User: The target is the Rap1a immunity protein domain-containing protein from Paracoccaceae.

Target sequence: MKIRFLAPAALALGLSATLPAHADLVIQGRAAQALQCSALLYMVSDELYSAGYISKGDLDWAQSAAVVMLDHVPGTDEQKAQAMVQRFQKIFATRSLPDLMKEFDKTAPWCKKNFL

Starting nanobody, numbered sequentially along the chain: EVQLVESGGGVVQPGGSLRLSCAASGFTISDNPMYWYRQAAGIERELIASIVPTGKTIYVKSVKGRFTISRDNSENTMYLQMNSLRAEDTGLYYCAKDKGDGYSFLSLFDHELLYWGQGTLVTVSS

In silico complex, binder last:
Amino acid sequence: MKIRFLAPAALALGLSATLPAHADLVIQGRAAQALQCSALLYMVSDELYSAGYISKGDLDWAQSAAVVMLDHVPGTDEQKAQAMVQRFQKIFATRSLPDLMKEFDKTAPWCKKNFL
Amino acid sequence: EVQLVESGGGVVQPGGSLRLSCAASGFTISDNPMYWYRQAAGIERELIASIVPTGKTIYVKSVKGRFTISRDNSENTMYLQMNSLRAEDTGLYYCAKDKGDGYSFLSLFDHELLYWGQGTLVTVSS
């Protein structure tokens, strides 16, 4: 499974108007944890690459690892992509970049152990 | 003492195949995330593939579909099967293990947090 996501700025520009029609798709418990882990890894690696702290290869690996975590999330690839977009929007709306980095540092080892 | 020894590098034409080996000692390969890196001349080492204890594999886009990681736990050895080789695959190939418990992503930022082998040279020449 291969899922590509736009940068957070692109997400803010228009994707809120296209929210998933799957109101019945409920992501809870372990699947919600995997979704959160995947979104954090994807967003943080993108920011680190943009800031020059990691290579493009490191970014590719990290984003591929984030996609592997989505094996724990039910649904089609399209439903998972929509869930990720919604999660990006929620994180972006509720966290500053420093807070996001702090959350990632705290949770990333647990995410790696449980979903990779 | 942790040791990693790569082998299997060589000269191959574009479109060819090679199989690299990483013999590990001082730890159990199946209990640890394991990594393959490559380094082209004048460029920093880049992470290209990994295998985690569950057997899940992760590849960067440039090698996915062409390279396959595997391991033989009875030989404590990891492998990289490289198919459809291209000139840009030329470089020194390293296997690596996290010095810590393997659950941090910090080794993405600081390669001194990894144990390294000596490397094995792959040359893809026309």

The structures and binding effects are all predictions and may be mistaken.

Does p.Thr54Asp/p.Tyr59Phe in the nanobody leave binding intact?

Expert: No, it is predicted to impair binding. In CDR2, Thr54 grazes target Leu116, and Tyr59 makes a backbone hydrogen bond to target Ser64. The variant has no reliable pose. Phenylalanine could keep a backbone bond, so a charge beside leucine is the likelier problem, though the two effects cannot be separated. The start remains the working design.

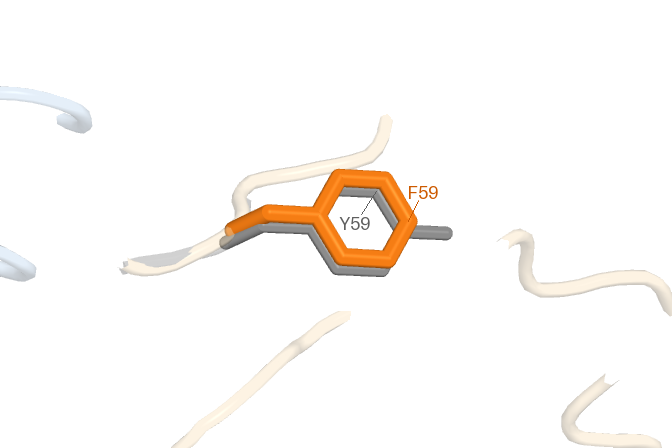
The p.Tyr59Phe site, old side chain gray and new orange, with no target residue (blue in other close-ups) near enough to draw. Throughout, dashed lines are the polar contacts of just the one model drawn; the text follows the consensus of the predictions, so the two can differ.

User: Does binding survive p.Pro33Ile intact?

Expert: Yes, and predicted binding improves. Pro33 in CDR1 has no stable contact, whereas isoleucine rests against target Lys112 and Leu116, probably adding nonpolar packing. Binder Tyr35 also gains contact with target Trp61. Ile33 joins the working design.

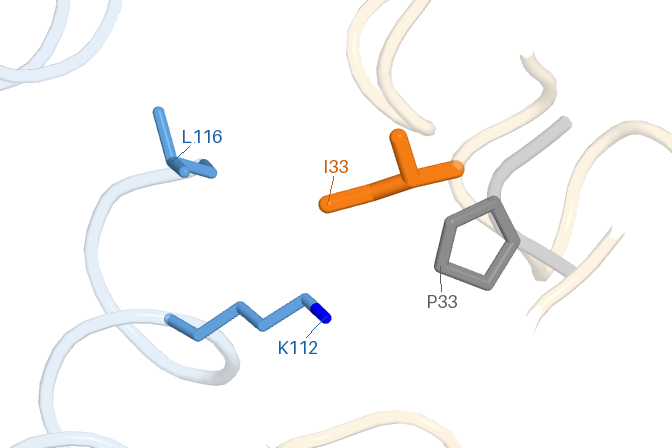
The p.Pro33Ile site with target Lys112 and Leu116.

User: Is binding enhanced by the p.Ile58His/p.Tyr103Lys variant?

Expert: No, it is predicted to be greatly diminished. Ile58 in CDR2 lies against Trp61, Ser64 and Ala65 on a target helix, and Tyr103 in CDR3 against target Pro109 and Lys113. The variant cannot be placed with confidence. Histidine may be too polar for that helix face, and lysine may repel the target's lysines. Neither is kept.

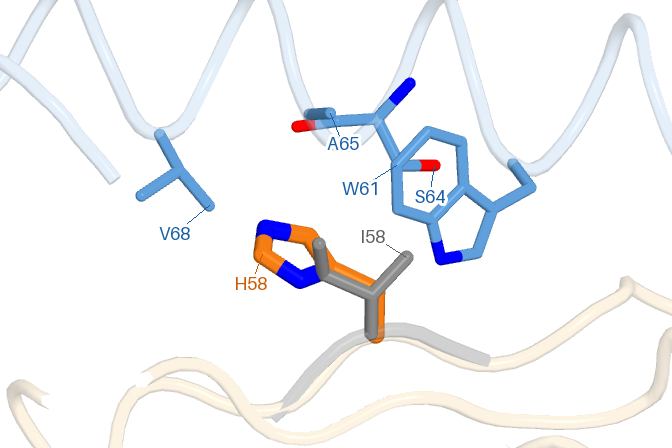
The p.Ile58His replacement laid onto the earlier pose, with target Trp61, Ser64, Ala65 and Val68.

User: Should I expect p.Ser50Leu to leave binding intact, or change it?

Expert: Expect a change, much for the worse. Ser50 in CDR2 touches target Trp61 and hydrogen-bonds to it. No dependable pose emerges with leucine, which cannot make that bond and probably crowds the ring. Serine stays.

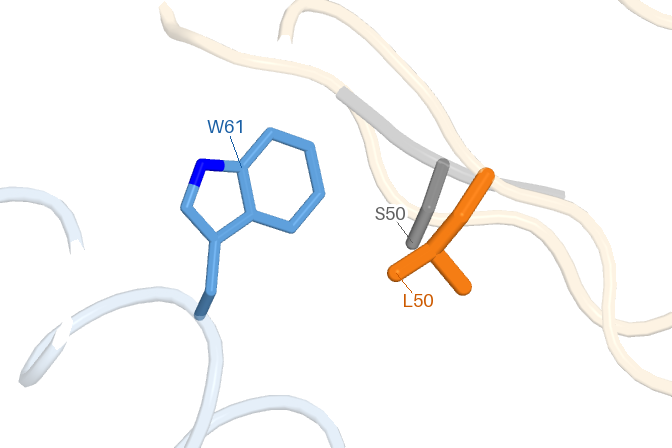
The p.Ser50Leu site with target Trp61.

User: Should I expect p.Ile58Leu to boost binding?

Expert: No, expect a decline. Isoleucine's fit against target Trp61, Ser64 and Ala65 gives way to an uncertain pose. Leucine is similarly nonpolar but branches farther from the backbone, which suggests that shape matters here. Ile58 stays.

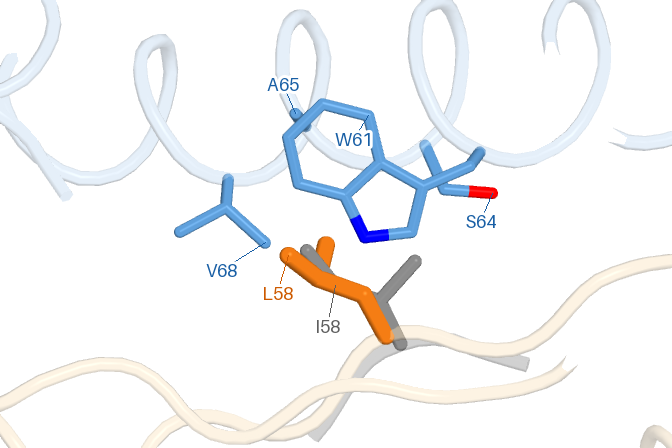
The p.Ile58Leu site with target Trp61, Ser64, Ala65 and Val68.

User: Does p.Tyr103Leu leave binding intact?

Expert: Yes, predicted binding is essentially untouched. Tyrosine leans on target Pro109 and Lys113, while leucine only brushes Pro109. Binder Gly102 loses its backbone bond to target Lys112 and binder Val60 leaves target Asp60, but binder Phe109 reaches target Asp58. The tyrosine ring seems dispensable, though the working design keeps it.

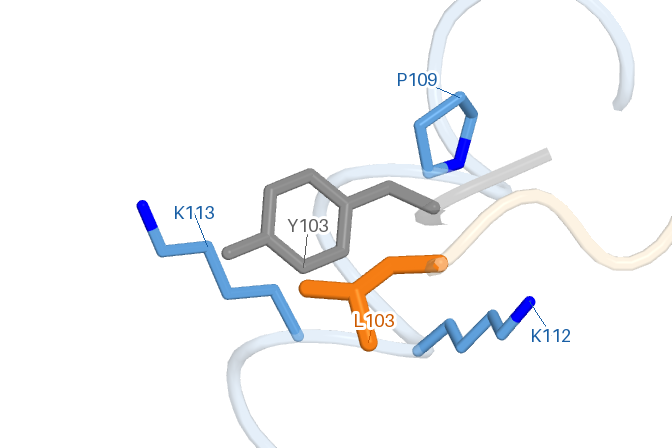
The p.Tyr103Leu site with target Pro109, Lys112 and Lys113.

User: Does binding survive p.Ile33Thr/p.Leu108Arg intact?

Expert: No, it weakens sharply in the prediction, and the pose becomes unreliable. Threonine offers less nonpolar surface to target Lys112 and Leu116, while arginine puts a charge where Leu108 in CDR3 meets target Trp61. Either could be responsible, and both are dropped.

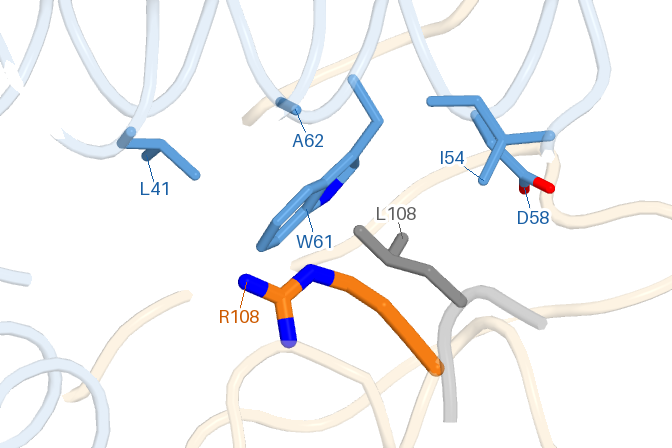
The p.Leu108Arg site with target Leu41, Ile54, Asp58, Trp61 and Ala62.

User: Is binding enhanced by the p.Val52Met variant?

Expert: No, modelled binding is essentially unaltered. Either side chain at this CDR2 position contacts target Leu116, although binder Val60 loses touch with target Asp60. There seems to be room for a longer nonpolar residue, but no reward. Val52 stays.

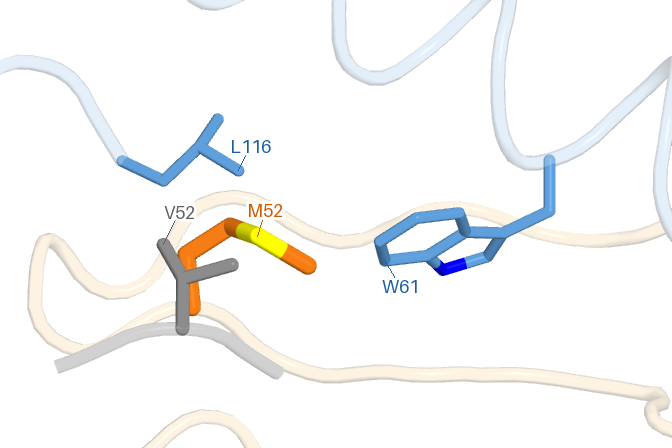
The p.Val52Met site with target Trp61 and Leu116.

User: Should I expect p.Ser50Asp to leave binding intact, or change it?

Expert: Expect a large change for the worse, with no trustworthy pose. Aspartate can accept a hydrogen bond, but burying its charge against target Trp61 is probably costly. Since leucine also fares badly, the position appears to need something small and neutral. Ser50 stays.

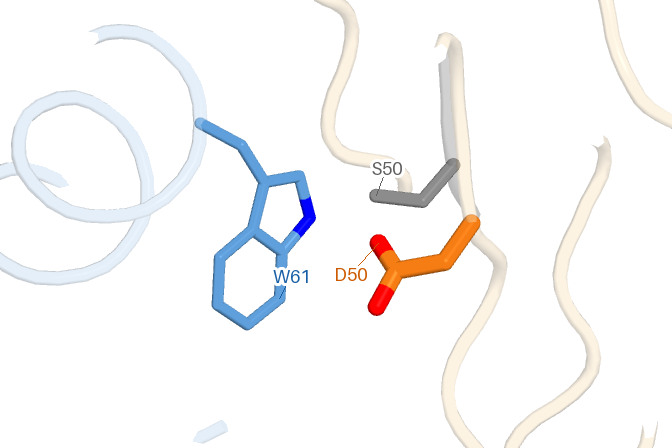
The p.Ser50Asp site with target Trp61.

User: Should I expect p.Tyr103Glu to boost binding?

Expert: No, expect little change. Glutamate only skims target Asp105 and Pro109, giving up tyrosine's contact with Lys113. Binder Gly102 and Ser104 lose their backbone bonds to target Lys112, and binder Phe105 trades target Trp61 for Leu48. New contacts from binder Leu108 and Phe109 to target Lys112 and Asp58, respectively, may compensate. The working design is unchanged.

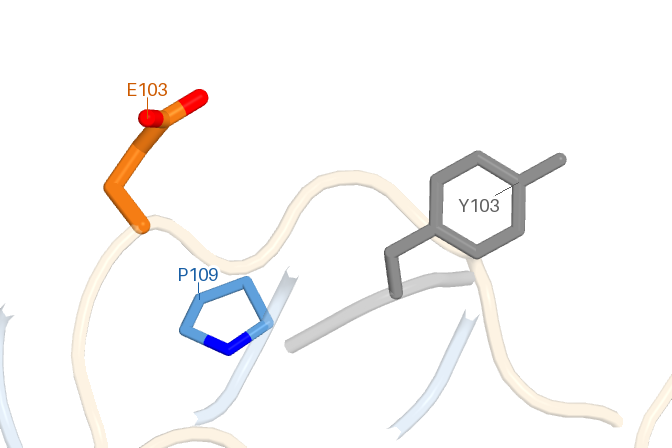
The p.Tyr103Glu site with target Pro109, the old binder laid onto the new pose.

User: Does p.Asp98Glu/p.Gly102Tyr leave binding intact?

Expert: Yes, computed binding is about the same. Either acid at CDR3 position 98 forms a salt bridge with target Lys112. Tyr102 hardly reaches that lysine, and the backbone bonds to it from binder positions 102 and 104 disappear, while binder Phe109 gains target Asp58. The preserved charge pair may cushion the losses. Neither replacement is kept.

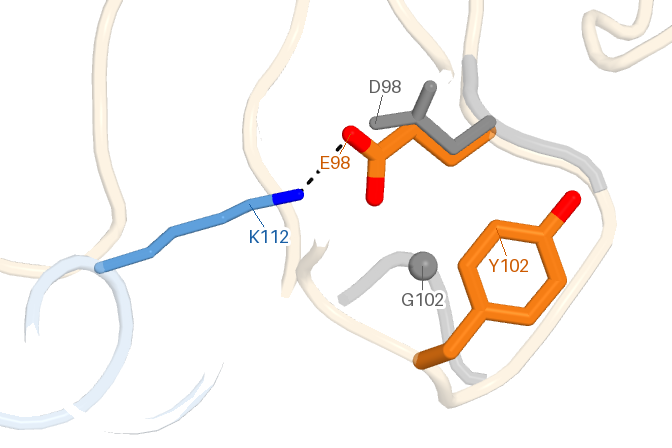
The p.Asp98Glu/p.Gly102Tyr sites with target Lys112, the old binder laid onto the new pose.

User: Does binding survive p.Ser104Gly intact?

Expert: Yes, and it is predicted to improve greatly. This CDR3 position keeps its backbone bond to target Lys112. Binder Phe105 now reaches target Met69, and binder Lys61 gains a backbone bond to target Asp60. Meanwhile binder Gly102 loses its bond to Lys112, and binder Tyr103 leaves target Pro109 and Lys113. Glycine permits backbone angles that serine disfavors, so it may let the loop seat Phe105 better. Gly104 joins the working design.

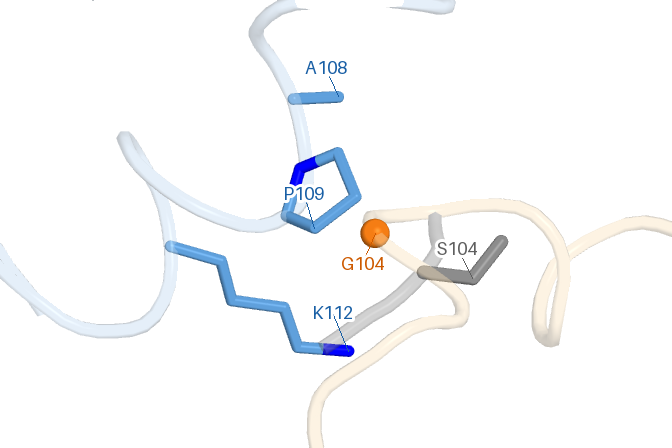
The p.Ser104Gly site with target Ala108, Pro109 and Lys112.

User: Is binding enhanced by the p.Gly104Ser/p.Ser107Gly variant?

Expert: No, predicted binding is strongly diminished, and the pose is uncertain. Restoring Ser104 presumably undoes glycine's benefit. Binder Ser107 only grazes target Lys112, but replacing it may also loosen CDR3. Both replacements are dropped.

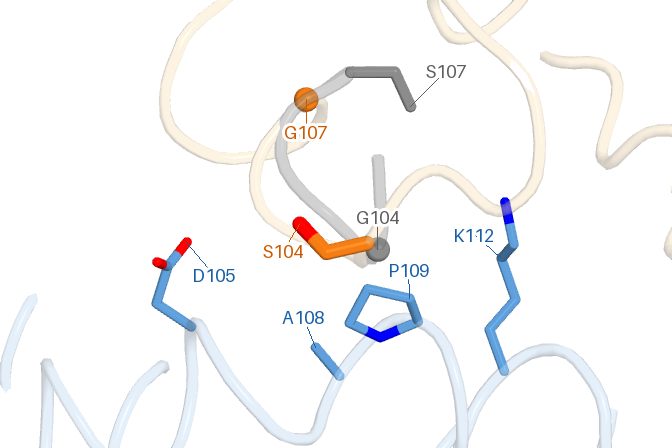
The p.Gly104Ser/p.Ser107Gly sites with target Asp105, Ala108, Pro109 and Lys112.

User: Should I expect p.Tyr35Phe/p.Asp101Glu to leave binding intact, or change it?

Expert: Expect a change for the better. Phe35 in CDR1 stays against target Trp61 but lacks tyrosine's hydrogen bond to target Lys112. Glu101 in CDR3 preserves aspartate's salt bridge with target Lys113. Binder Ile33 shifts from target Leu116 to Trp61, and binder Pro53 and Thr54 close on Leu116, while binder Ile58 and Val60 lose target Val68 and Gly57, respectively. This repacking may explain the gain, but neither replacement can be credited alone. Both are kept.

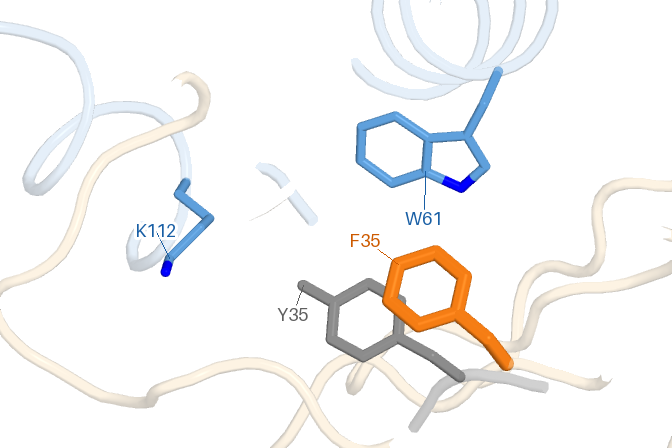
The p.Tyr35Phe site with target Trp61 and Lys112.

User: Should I expect p.Leu108Pro to boost binding?

Expert: No, expect a steep decline. Proline still contacts target Trp61, and binder Gly104 picks up a backbone bond to target Lys112. However, binder Leu106 leaves target Phe104, and binder His111 loses its hydrogen bond to target Asp58. Proline's constrained backbone probably distorts CDR3. Leu108 stays.

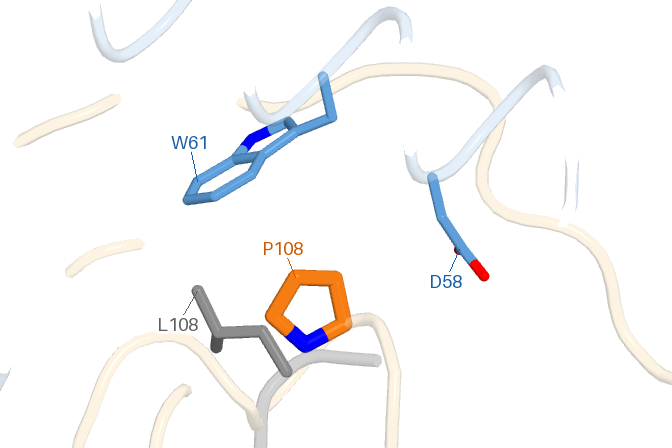
The p.Leu108Pro site with target Asp58 and Trp61.

User: Which design ranks highest, and what does this target want from a binder?

Expert: The working design with p.Pro33Ile/p.Tyr35Phe/p.Asp101Glu/p.Ser104Gly ranks highest. It has a confidently modelled interface and is predicted to bind far better than the start.

Its sequence: EVQLVESGGGVVQPGGSLRLSCAASGFTISDNIMFWYRQAAGIERELIASIVPTGKTIYVKSVKGRFTISRDNSENTMYLQMNSLRAEDTGLYYCAKDKGEGYGFLSLFDHELLYWGQGTLVTVSS

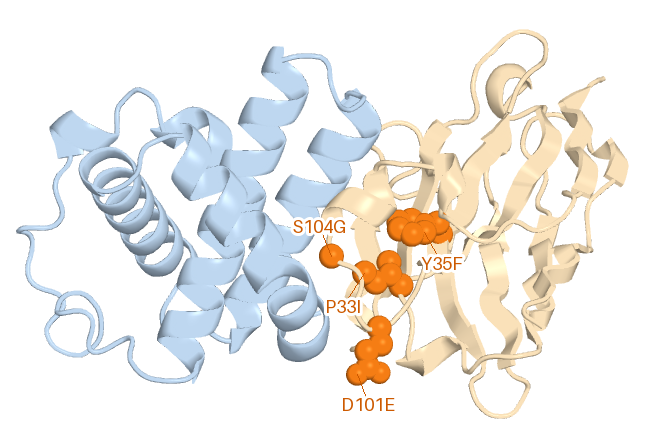
The whole final complex, target pale blue and binder pale orange, with side chains that differ from the start as orange spheres.

The predictions favor nonpolar side chains around target Trp61, supplied by binder Ile33, Phe35, Leu47, Ile58, Phe105, Leu108 and Phe109, with small Ser50 adding a hydrogen bond. Phe105 also reaches across target Leu41, Met69, Phe104 and Leu116, and glycine is preferred just before it. Acids at binder positions 98 and 101 pair with target Lys112 and Lys113, while positions 52 and 103 tolerate some variation.

They disfavor bulk or charge at binder position 50, altered branching at 58, serine at 104 and proline at 108. Adding polarity or charge at 33, 54, 58 or 108 also looks risky, though that evidence comes only from paired replacements.